The starting design is an 82-residue minibinder that lays its second and third helices, and the loop between them, against an AIG2 family protein from Paraburkholderia silvatlantica. All structures and binding outcomes here are computed predictions, not assay measurements.

Target sequence: MDSSSEFSYFAYGSNMSVRRLVARLPSARVVTTGFVTGYKLAFDKLSKKDGSGKCDCEHTGNGGDRVYGVIFSVVRGERQALDTFEGAGKGYEPLSVRVETATGGVYALTYVATKKQPGLQPYHWYKQHVLVGAREANLPDDYVRAIEAVVSIDDPDSARTETELRAYSAI

Starting design: SKKEELEELKKKFEKYMKQNREKLISMGADMDDLEFRIALMLNDTEDDADVEDVLGIAAIIFKKKGLTEKQIKETLKEVLNQ

The two are predicted to dock like this:
Amino acid sequence: MDSSSEFSYFAYGSNMSVRRLVARLPSARVVTTGFVTGYKLAFDKLSKKDGSGKCDCEHTGNGGDRVYGVIFSVVRGERQALDTFEGAGKGYEPLSVRVETATGGVYALTYVATKKQPGLQPYHWYKQHVLVGAREANLPDDYVRAIEAVVSIDDPDSARTETELRAYSAI
Amino acid sequence: SKKEELEELKKKFEKYMKQNREKLISMGADMDDLEFRIALMLNDTEDDADVEDVLGIAAIIFKKKGLTEKQIKETLKEVLNQ
């Protein structure tokens, strides 16, 4: 398969922040936005690295539930990189999902949590990435407000917080 | 442990970039941007990630910053030998 060809990637968590994603995955480009039906956004994926809560696309089966996100195009040569920082096989698994967009359904690669735990809270910097991405994508106001309402906590590793939030300090 | 290996790799990258700034600049790197992208990549990596996979991400970042395939291979070898 040609490594210069592209695939579609649906980001619904911290990777919706274009600046953050492109810093690590330089070929990524926004195509459109959309949602998957029958899923609810949760911060219940356990980070093995730090114990905090990360985003999950939780299957509910309820037609009123949606997870909104961004469809990126990515060159196939960067797939291994995406799998690595998404933690494929290490708390997430890749999945092809049908994303509803303004122009119809599009199949895209996404990552769903396999290590889930109730009662987790995201770090402030992680929630900030999700919020920046959601606002950049102009996701619905009530969806963004629901994310804003999620309780987040300080990361005891202040150097990590500084590095992560540096993405926005020049804005 | 894999966590220790990844922390050592992070230190090797930081040391290498500090000591080789002029060389990397001559290859086309914006050093503040390169250092930020590498640090962010290392923050995202789970503690049990394979070092070879992490080096693959670093290679992608170097390529975006203008390094040739030959320069990338040599740079990563030099980082590991710190």
């Amino acid at each position: 398969m040609d490594s210069s060809s592209e695939f579609s990637y649906f980001a619904y968590g911290s990777n919706m922040s274009v600046r953050r994603l492109v810093a690590r995955l330089p070929s990524a480009r926004v195509v459109t936005t959309g949602f998957v039906t029958g899923y609810k956004l949760a911060f219940d994926k356990l980070s093995k690295k730090d114990g905090s809560g990360k985003c999950d696309c939780e299957h509910t089966g309820n037609g009123g539930d949606r997870v909104y996100g961004v469809i990126f195009s990515v060159v196939r040569g960067e797939r291994q990189a995406l799998d690595t920082f998404e933690g494929a096989g290490k708390g997430y698994e890749p999945l092809s999902v049908r994303v509803e967009t303004a122009t119809g359904g599009v199949y895209a690669l996404t990552y769903v949590a396999t290590k889930k735990q109730p009662g987790l809270q995201p770090y402030h910097w992680y929630k900030q990435h999700v919020l920046v991405g959601a606002r950049e994508a102009n996701l619905p106001d009530d969806y963004v407000r629901a994310i804003e309402a999620v309780v987040s906590i300080d990361d005891p590793d202040s150097a990590r917080t500084e590095t992560e939030l540096r993405a926005y300090s020049a804005i | 442990s894999k966590k220790e290996e990844l922390e050592e790799l992070k230190k090797k990258f930081e040391k290498y970039m500090k000591q080789n700034r002029e060389k990397l600049i001559s290859m086309g790197a914006d050093m503040d941007d390169l250092e930020f992208r590498i640090a962010l990549m290392l923050n995202d990596t789970e503690d049990d990630a394979d070092v070879e996979d992490v080096l693959g991400i670093a290679a992608i970042i170097f390529k975006k910053k203008g390094l040739t395939e030959k320069q990338i291979k040599e740079t990563l070898k030099e980082v590991l030998n710190q």

From binder helix 2, Phe36, Arg37, Leu40 and Asp44 meet the target's helices around Arg20, Arg24 and Glu164. The acidic loop faces target Lys45, Lys48, Lys49 and Lys90, while helix 3 runs from target Thr84 toward Pro26. Each mutant is made from, and compared with, the best design so far, which I call the template.

We begin with p.Leu40Val, which is predicted to weaken affinity sharply. Binder Leu40 rests against target Arg20, Arg24 and Glu164, and the mutant has no reliable docked position. Valine is shorter and branches near the backbone, so it probably cannot fill the same space.

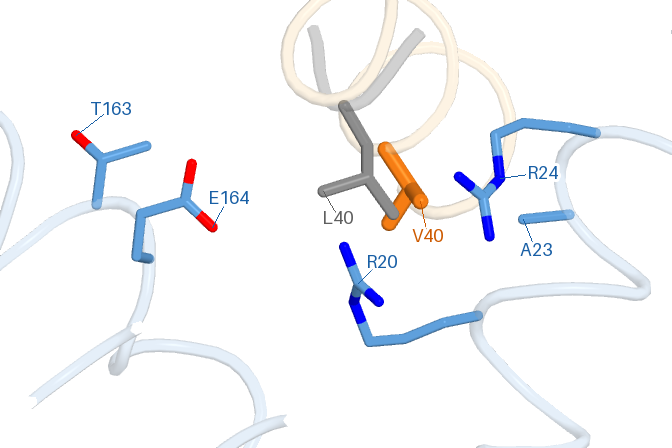
The p.Leu40Val substitution near target Arg20, Arg24 and Glu164, with the old side chain gray, the new one orange and target residues blue. Throughout, dashed lines are the polar contacts of just the one model drawn; some don't hold up in repeat predictions, and the text doesn't count them.

In the model, p.Arg37Trp makes the design bind worse. Binder Arg37 hydrogen-bonds to the backbone of target Val22 and Ala23, something a rigid indole is unlikely to reproduce. The mutant's placement is uncertain, so that remains an inference.

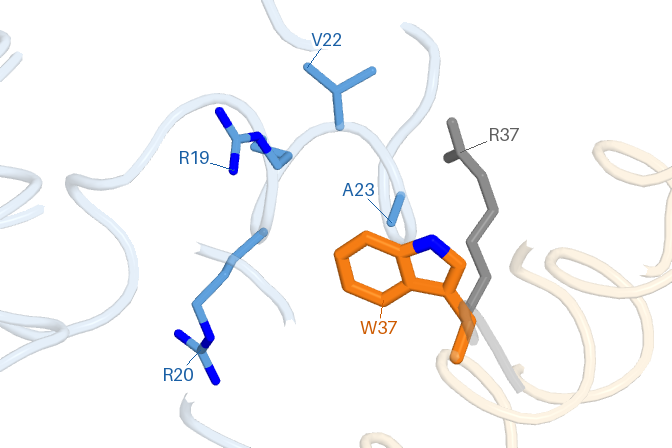
The p.Arg37Trp substitution beside target Val22 and Ala23.

With p.Phe36Val, computed affinity falls far below the template's. The binder's phenyl ring lies against target Arg166 and Ala167, and valine presumably covers too little of that surface. No convincing complex emerges.

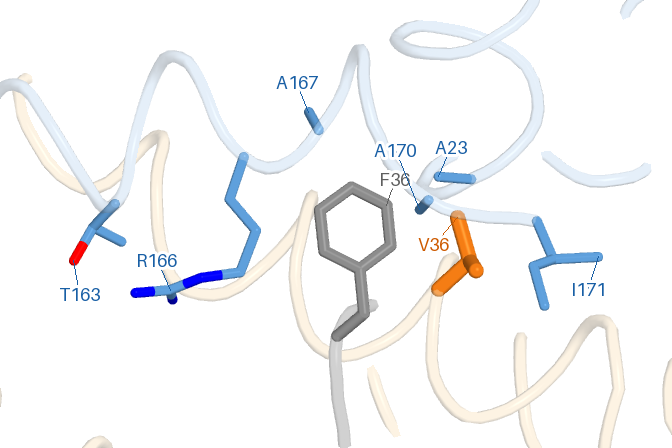
The p.Phe36Val substitution near target Arg166 and Ala167.

The pair p.Phe36Tyr/p.Ala39Glu lowers predicted affinity. It adds a hydroxyl to that same ring and puts a charge where binder Ala39 only grazes target Thr163. The docking is unreliable, and this mutant alone cannot tell us which substitution is responsible.

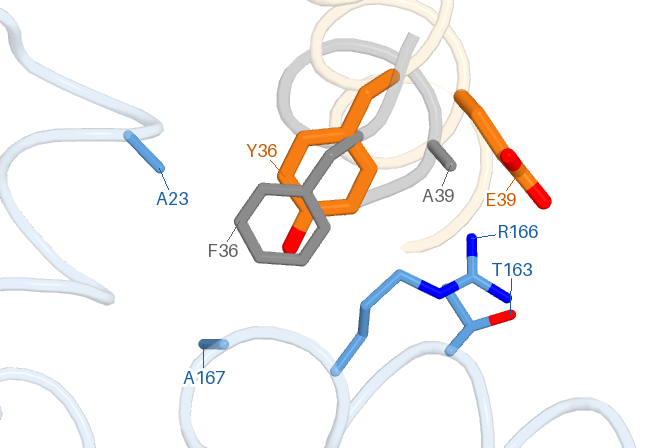
The p.Phe36Tyr/p.Ala39Glu substitutions near target Thr163, Arg166 and Ala167.

The p.Thr45Ile mutant is expected to bind better and becomes the template. This binder loop position keeps its backbone hydrogen bond to target Lys49, and the isoleucine now also meets target Phe85, a plausible hydrophobic gain. Binder Asn43 picks up a contact with target Arg160 as well.

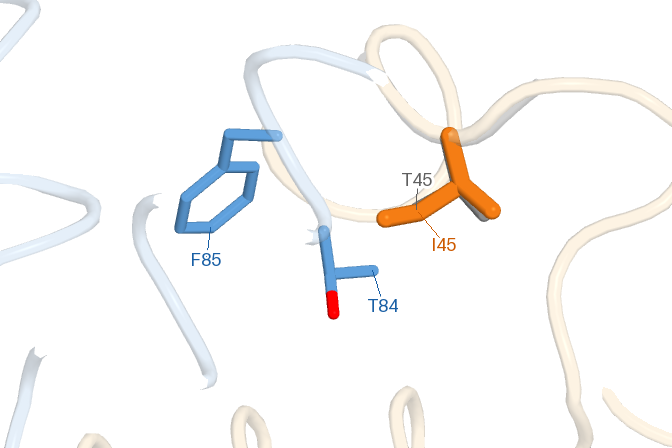
The p.Thr45Ile substitution beside target Thr84 and Phe85.

For p.Ile45Arg/p.Ile57Tyr, the prediction is a steep decline from the template. Both binder isoleucines touch target Phe85, with Ile57 also against Ala81 and Thr84. A charge or a bulky ring could each disturb this patch, but the mutant cannot be placed with confidence and the effects are inseparable.

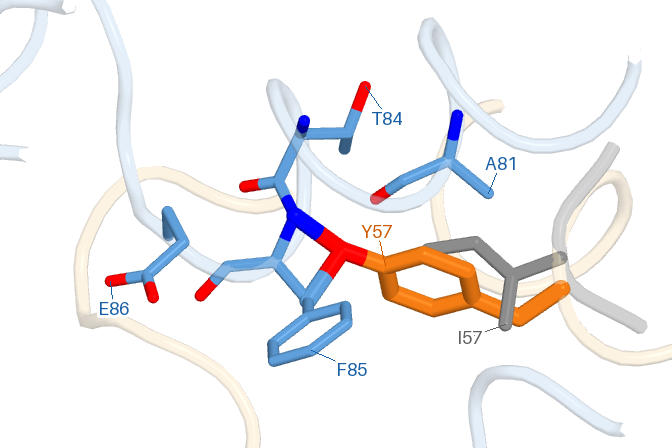
The p.Ile57Tyr substitution near target Ala81, Thr84 and Phe85.

The p.Met17Leu substitution leaves predicted affinity about where it was. Neither side chain in binder helix 1 makes lasting contact with the target. Elsewhere, binder Asp50 loses a salt bridge to target Lys90 and binder Asp44 sits near the like-charged target Glu164, without evident cost.

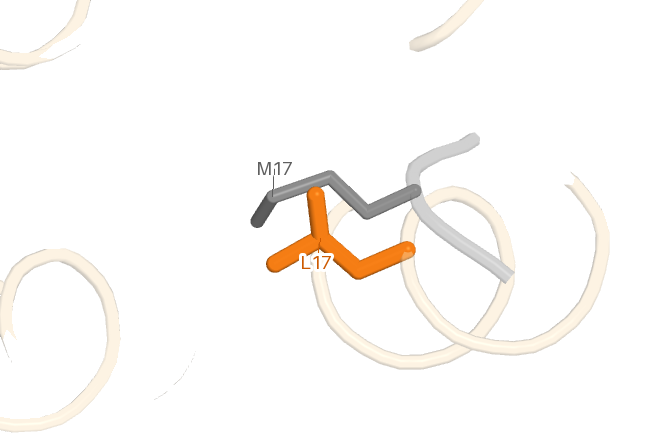
The p.Met17Leu substitution, with no target residue close enough to draw.

With p.Glu69Asp, the design is modelled to bind much as before. This position in binder helix 4 stays off the interface with either acid, so we keep the template.

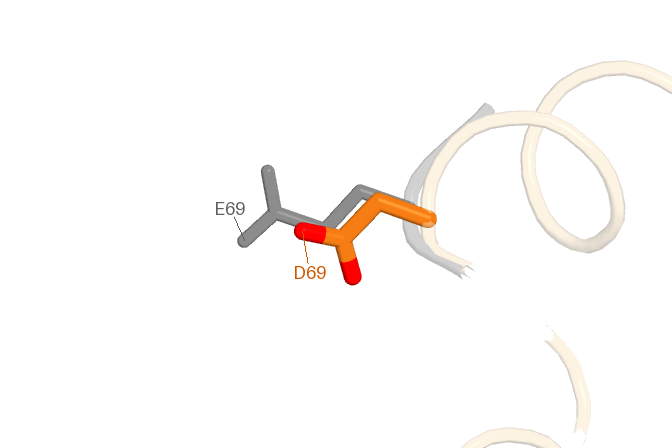
The p.Glu69Asp substitution, with no target residue within drawing range.

Next, p.Ser1Asp/p.Leu42Phe gives a predicted improvement over the template, and both substitutions are carried forward. Binder residue 1 has no stable target contact either way, and residue 42 keeps its backbone hydrogen bond to target Lys49. Binder Asp53 settles against target Gln80, while binder Asp50 lets go of target Lys90. These contacts do not really explain the gain, and neither substitution can claim it alone.

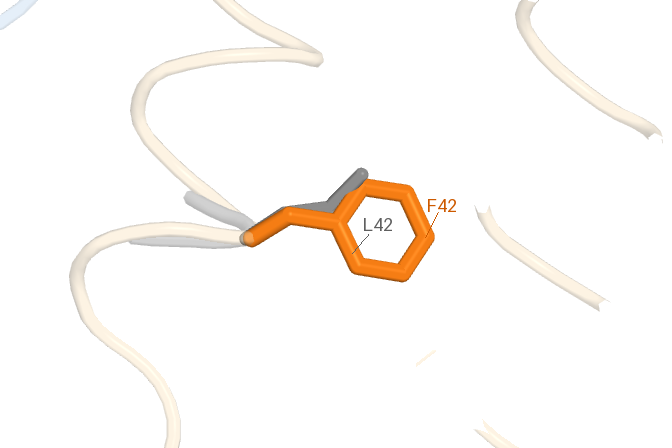
The p.Leu42Phe substitution, with no target residue near enough to show.

The p.Ile60Thr substitution weakens computed affinity. In binder helix 3, Ile60 spans target Pro26 and Glu78, whereas threonine touches only Pro26. The smaller, more polar side chain likely buries less surface.

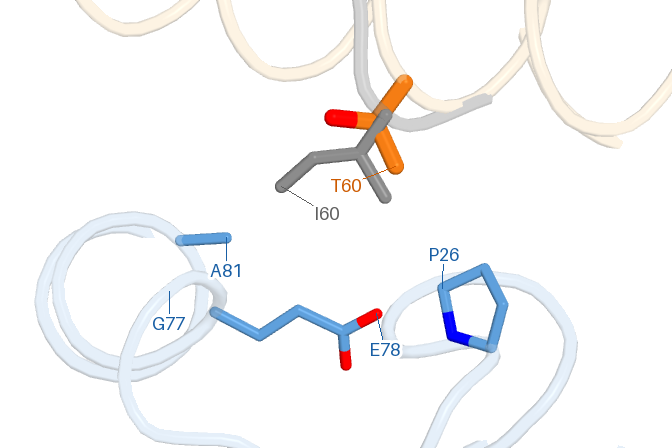
The p.Ile60Thr substitution near target Pro26 and Glu78.

Together, p.Met41Val/p.Glu46Trp are predicted to make the design bind far worse. Binder Met41 reaches target Phe85, and binder Glu46 forms a salt bridge with target Lys45. Valine has less reach and tryptophan has no charge, so either could matter, but there is no trustworthy complex to inspect.

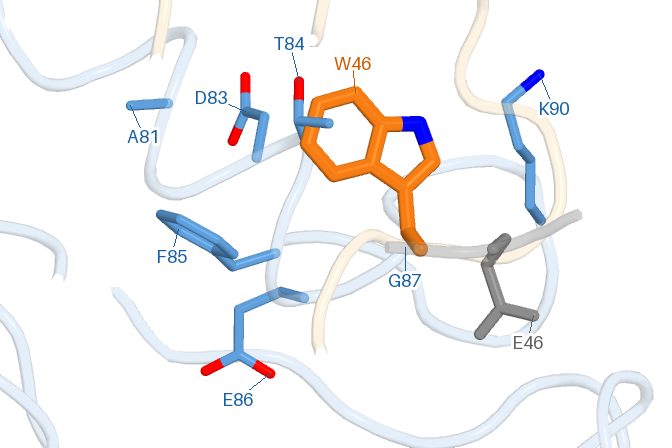
The p.Glu46Trp substitution laid onto the template's pose, near target Thr84, Phe85 and Lys90.

With p.Ile61Phe we get a large predicted improvement, and this mutant becomes the template. Ile61 in binder helix 3 has no consistent target contact, but phenylalanine reaches target Arg24. An aromatic face suits both the aliphatic stem and the guanidinium of arginine, which may account for the gain.

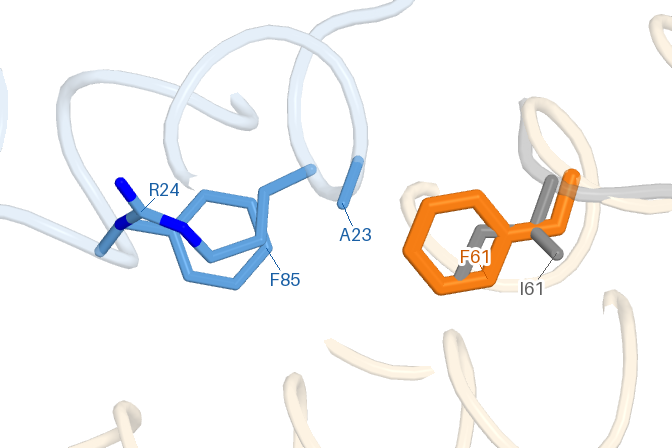
The p.Ile61Phe substitution near target Ala23, Arg24 and Phe85.

The p.Asp44Tyr substitution greatly weakens predicted affinity. Binder Asp44 forms salt bridges with target Arg20 and Arg24. Tyrosine lies against both, stays in touch with target Phe85 and adds a hydrogen bond to target Asn15, but it cannot balance the arginines' charge, which is probably what matters. Binder Asn43 also loses its hydrogen bond to the backbone of target Arg160.

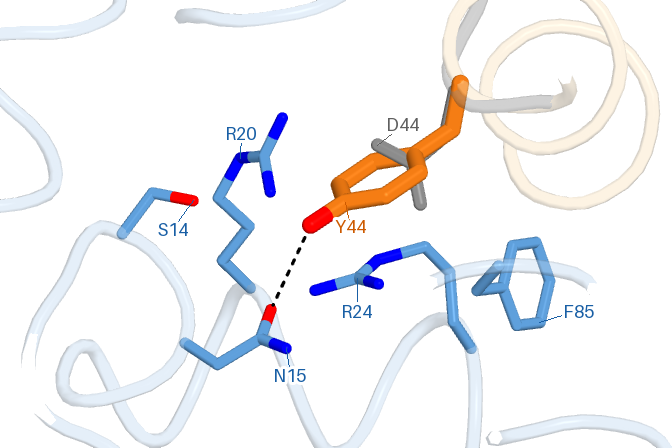
The p.Asp44Tyr substitution among target Asn15, Arg20, Arg24 and Phe85.

On its own, p.Phe36Tyr is expected to bind about as well as the template, which we retain. The binder's ring keeps target Arg166 and trades Ala167 for Thr163, while binder Asn43 again releases the backbone of target Arg160. Given the valine result, a large ring seems to be the requirement. Suspicion in the earlier pair therefore shifts to p.Ala39Glu, although the template has since changed.

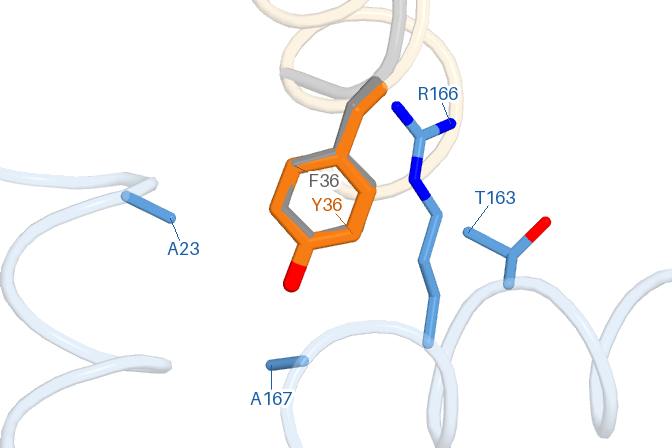
The p.Phe36Tyr substitution near target Thr163, Arg166 and Ala167.

For p.Leu40Asn/p.Asp53Thr, the model shows a large decline from the template. Binder residue 40 keeps target Arg24 but loses Thr163 and Glu164, and binder residue 53 keeps target Thr84 but loses its hydrogen bond to Gln80. Hydrogen bonds from binder Asp32 and Asn43 also go, and new salt bridges from the loop to target Lys49 and Lys90 apparently do not compensate. Either substitution, or both, could be responsible.

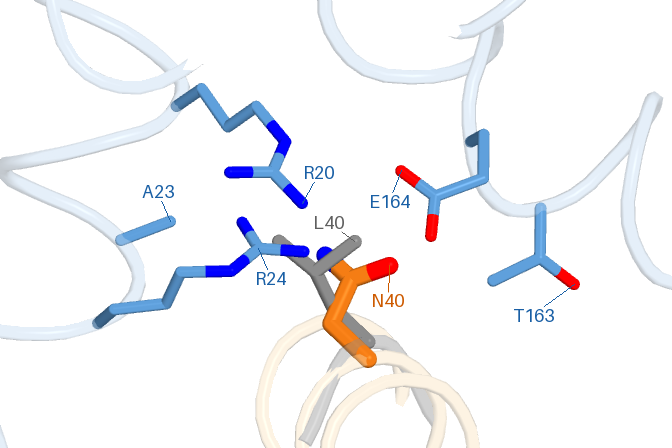
The p.Leu40Asn substitution near target Arg24, Thr163 and Glu164.

The p.Ile57Leu substitution reduces computed affinity substantially, although leucine touches the same target residues, Ala81, Thr84 and Phe85. The losses are in binder helix 2: Met41 leaves target Phe85, and Asp32 and Arg37 lose hydrogen bonds to target Arg166 and Val22, respectively. I suspect that isoleucine's particular shape helps seat both helices.

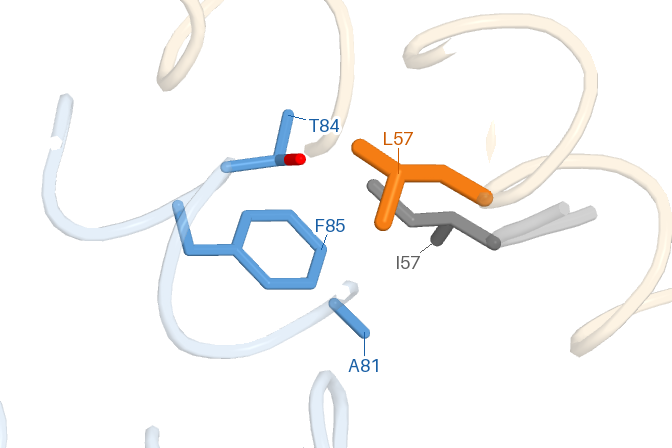
The p.Ile57Leu substitution beside target Ala81, Thr84 and Phe85.

With p.Asp32Lys, the design is predicted to bind essentially no differently. The binder's backbone hydrogen bond to target Arg166 disappears, as does a like-charge approach between binder Lys2 and target Lys90. The lost bond seems peripheral, and the template stays.

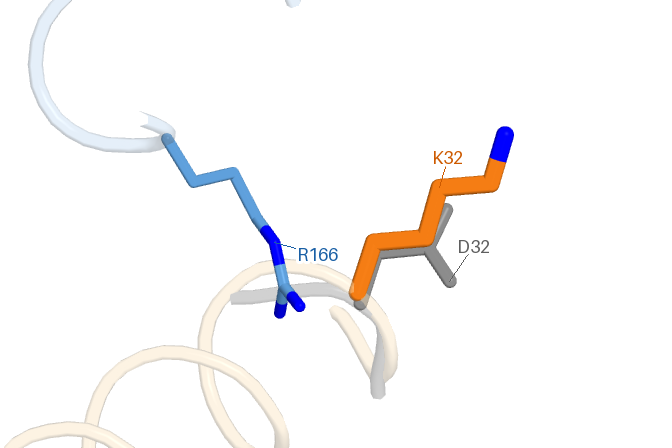
The p.Asp32Lys substitution near target Arg166.

For p.Asp48Glu, the calculation shows no real departure from the template. Either acid in the binder loop forms a salt bridge with target Lys48 and rests against Lys90, so the extra length appears immaterial.

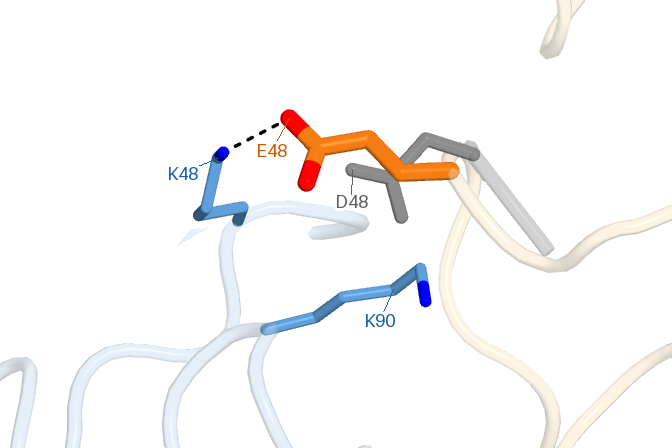
The p.Asp48Glu substitution near target Lys48 and Lys90.

The best design is thus p.Ser1Asp/p.Leu42Phe/p.Thr45Ile/p.Ile61Phe. It has a confidently modelled interface and is predicted to bind far better than the starting design.

Final design: DKKEELEELKKKFEKYMKQNREKLISMGADMDDLEFRIALMFNDIEDDADVEDVLGIAAIFFKKKGLTEKQIKETLKEVLNQ

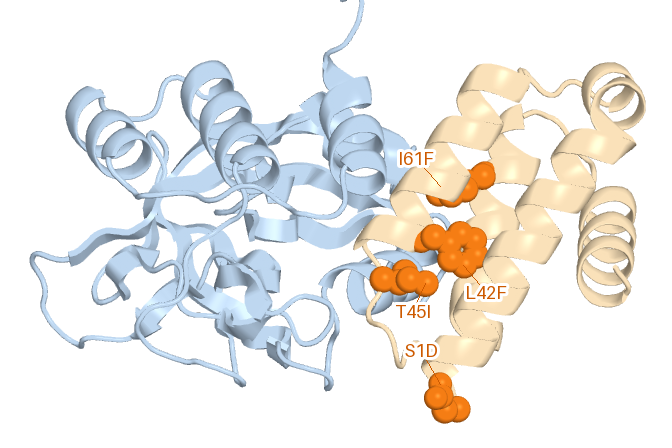
The whole final complex, with the target pale blue, the binder pale orange and side chains that differ from the start as orange spheres.

The predictions favor a binder that meets target Arg20 and Arg24 with an acid at position 44, flanked by leucine at 40 and phenylalanine at 61. They favor hydrophobic cover for target Phe85, with isoleucine at binder 45 and specifically isoleucine at 57, and another isoleucine at 60 against target Pro26 and Glu78. Binder 36 wants an aromatic ring beside target Arg166, and 37 a hydrogen-bond donor such as arginine for the backbone of target Val22 and Ala23.

The best model also keeps backbone hydrogen bonds to target Lys49 and loop acids facing target Lys45 and Lys48. Binder Asp1, Ala39, Met41, Phe42, Glu46 and Asp53 are sensible to retain, though each was changed only in combination, while positions 17, 32, 48 and 69 tolerate the substitutions tried. What the predictions disfavor is shrinking the hydrophobic side chains at the interface, trading the central charge or backbone hydrogen bonds for aromatic bulk, and assuming that one branched side chain can stand in for another.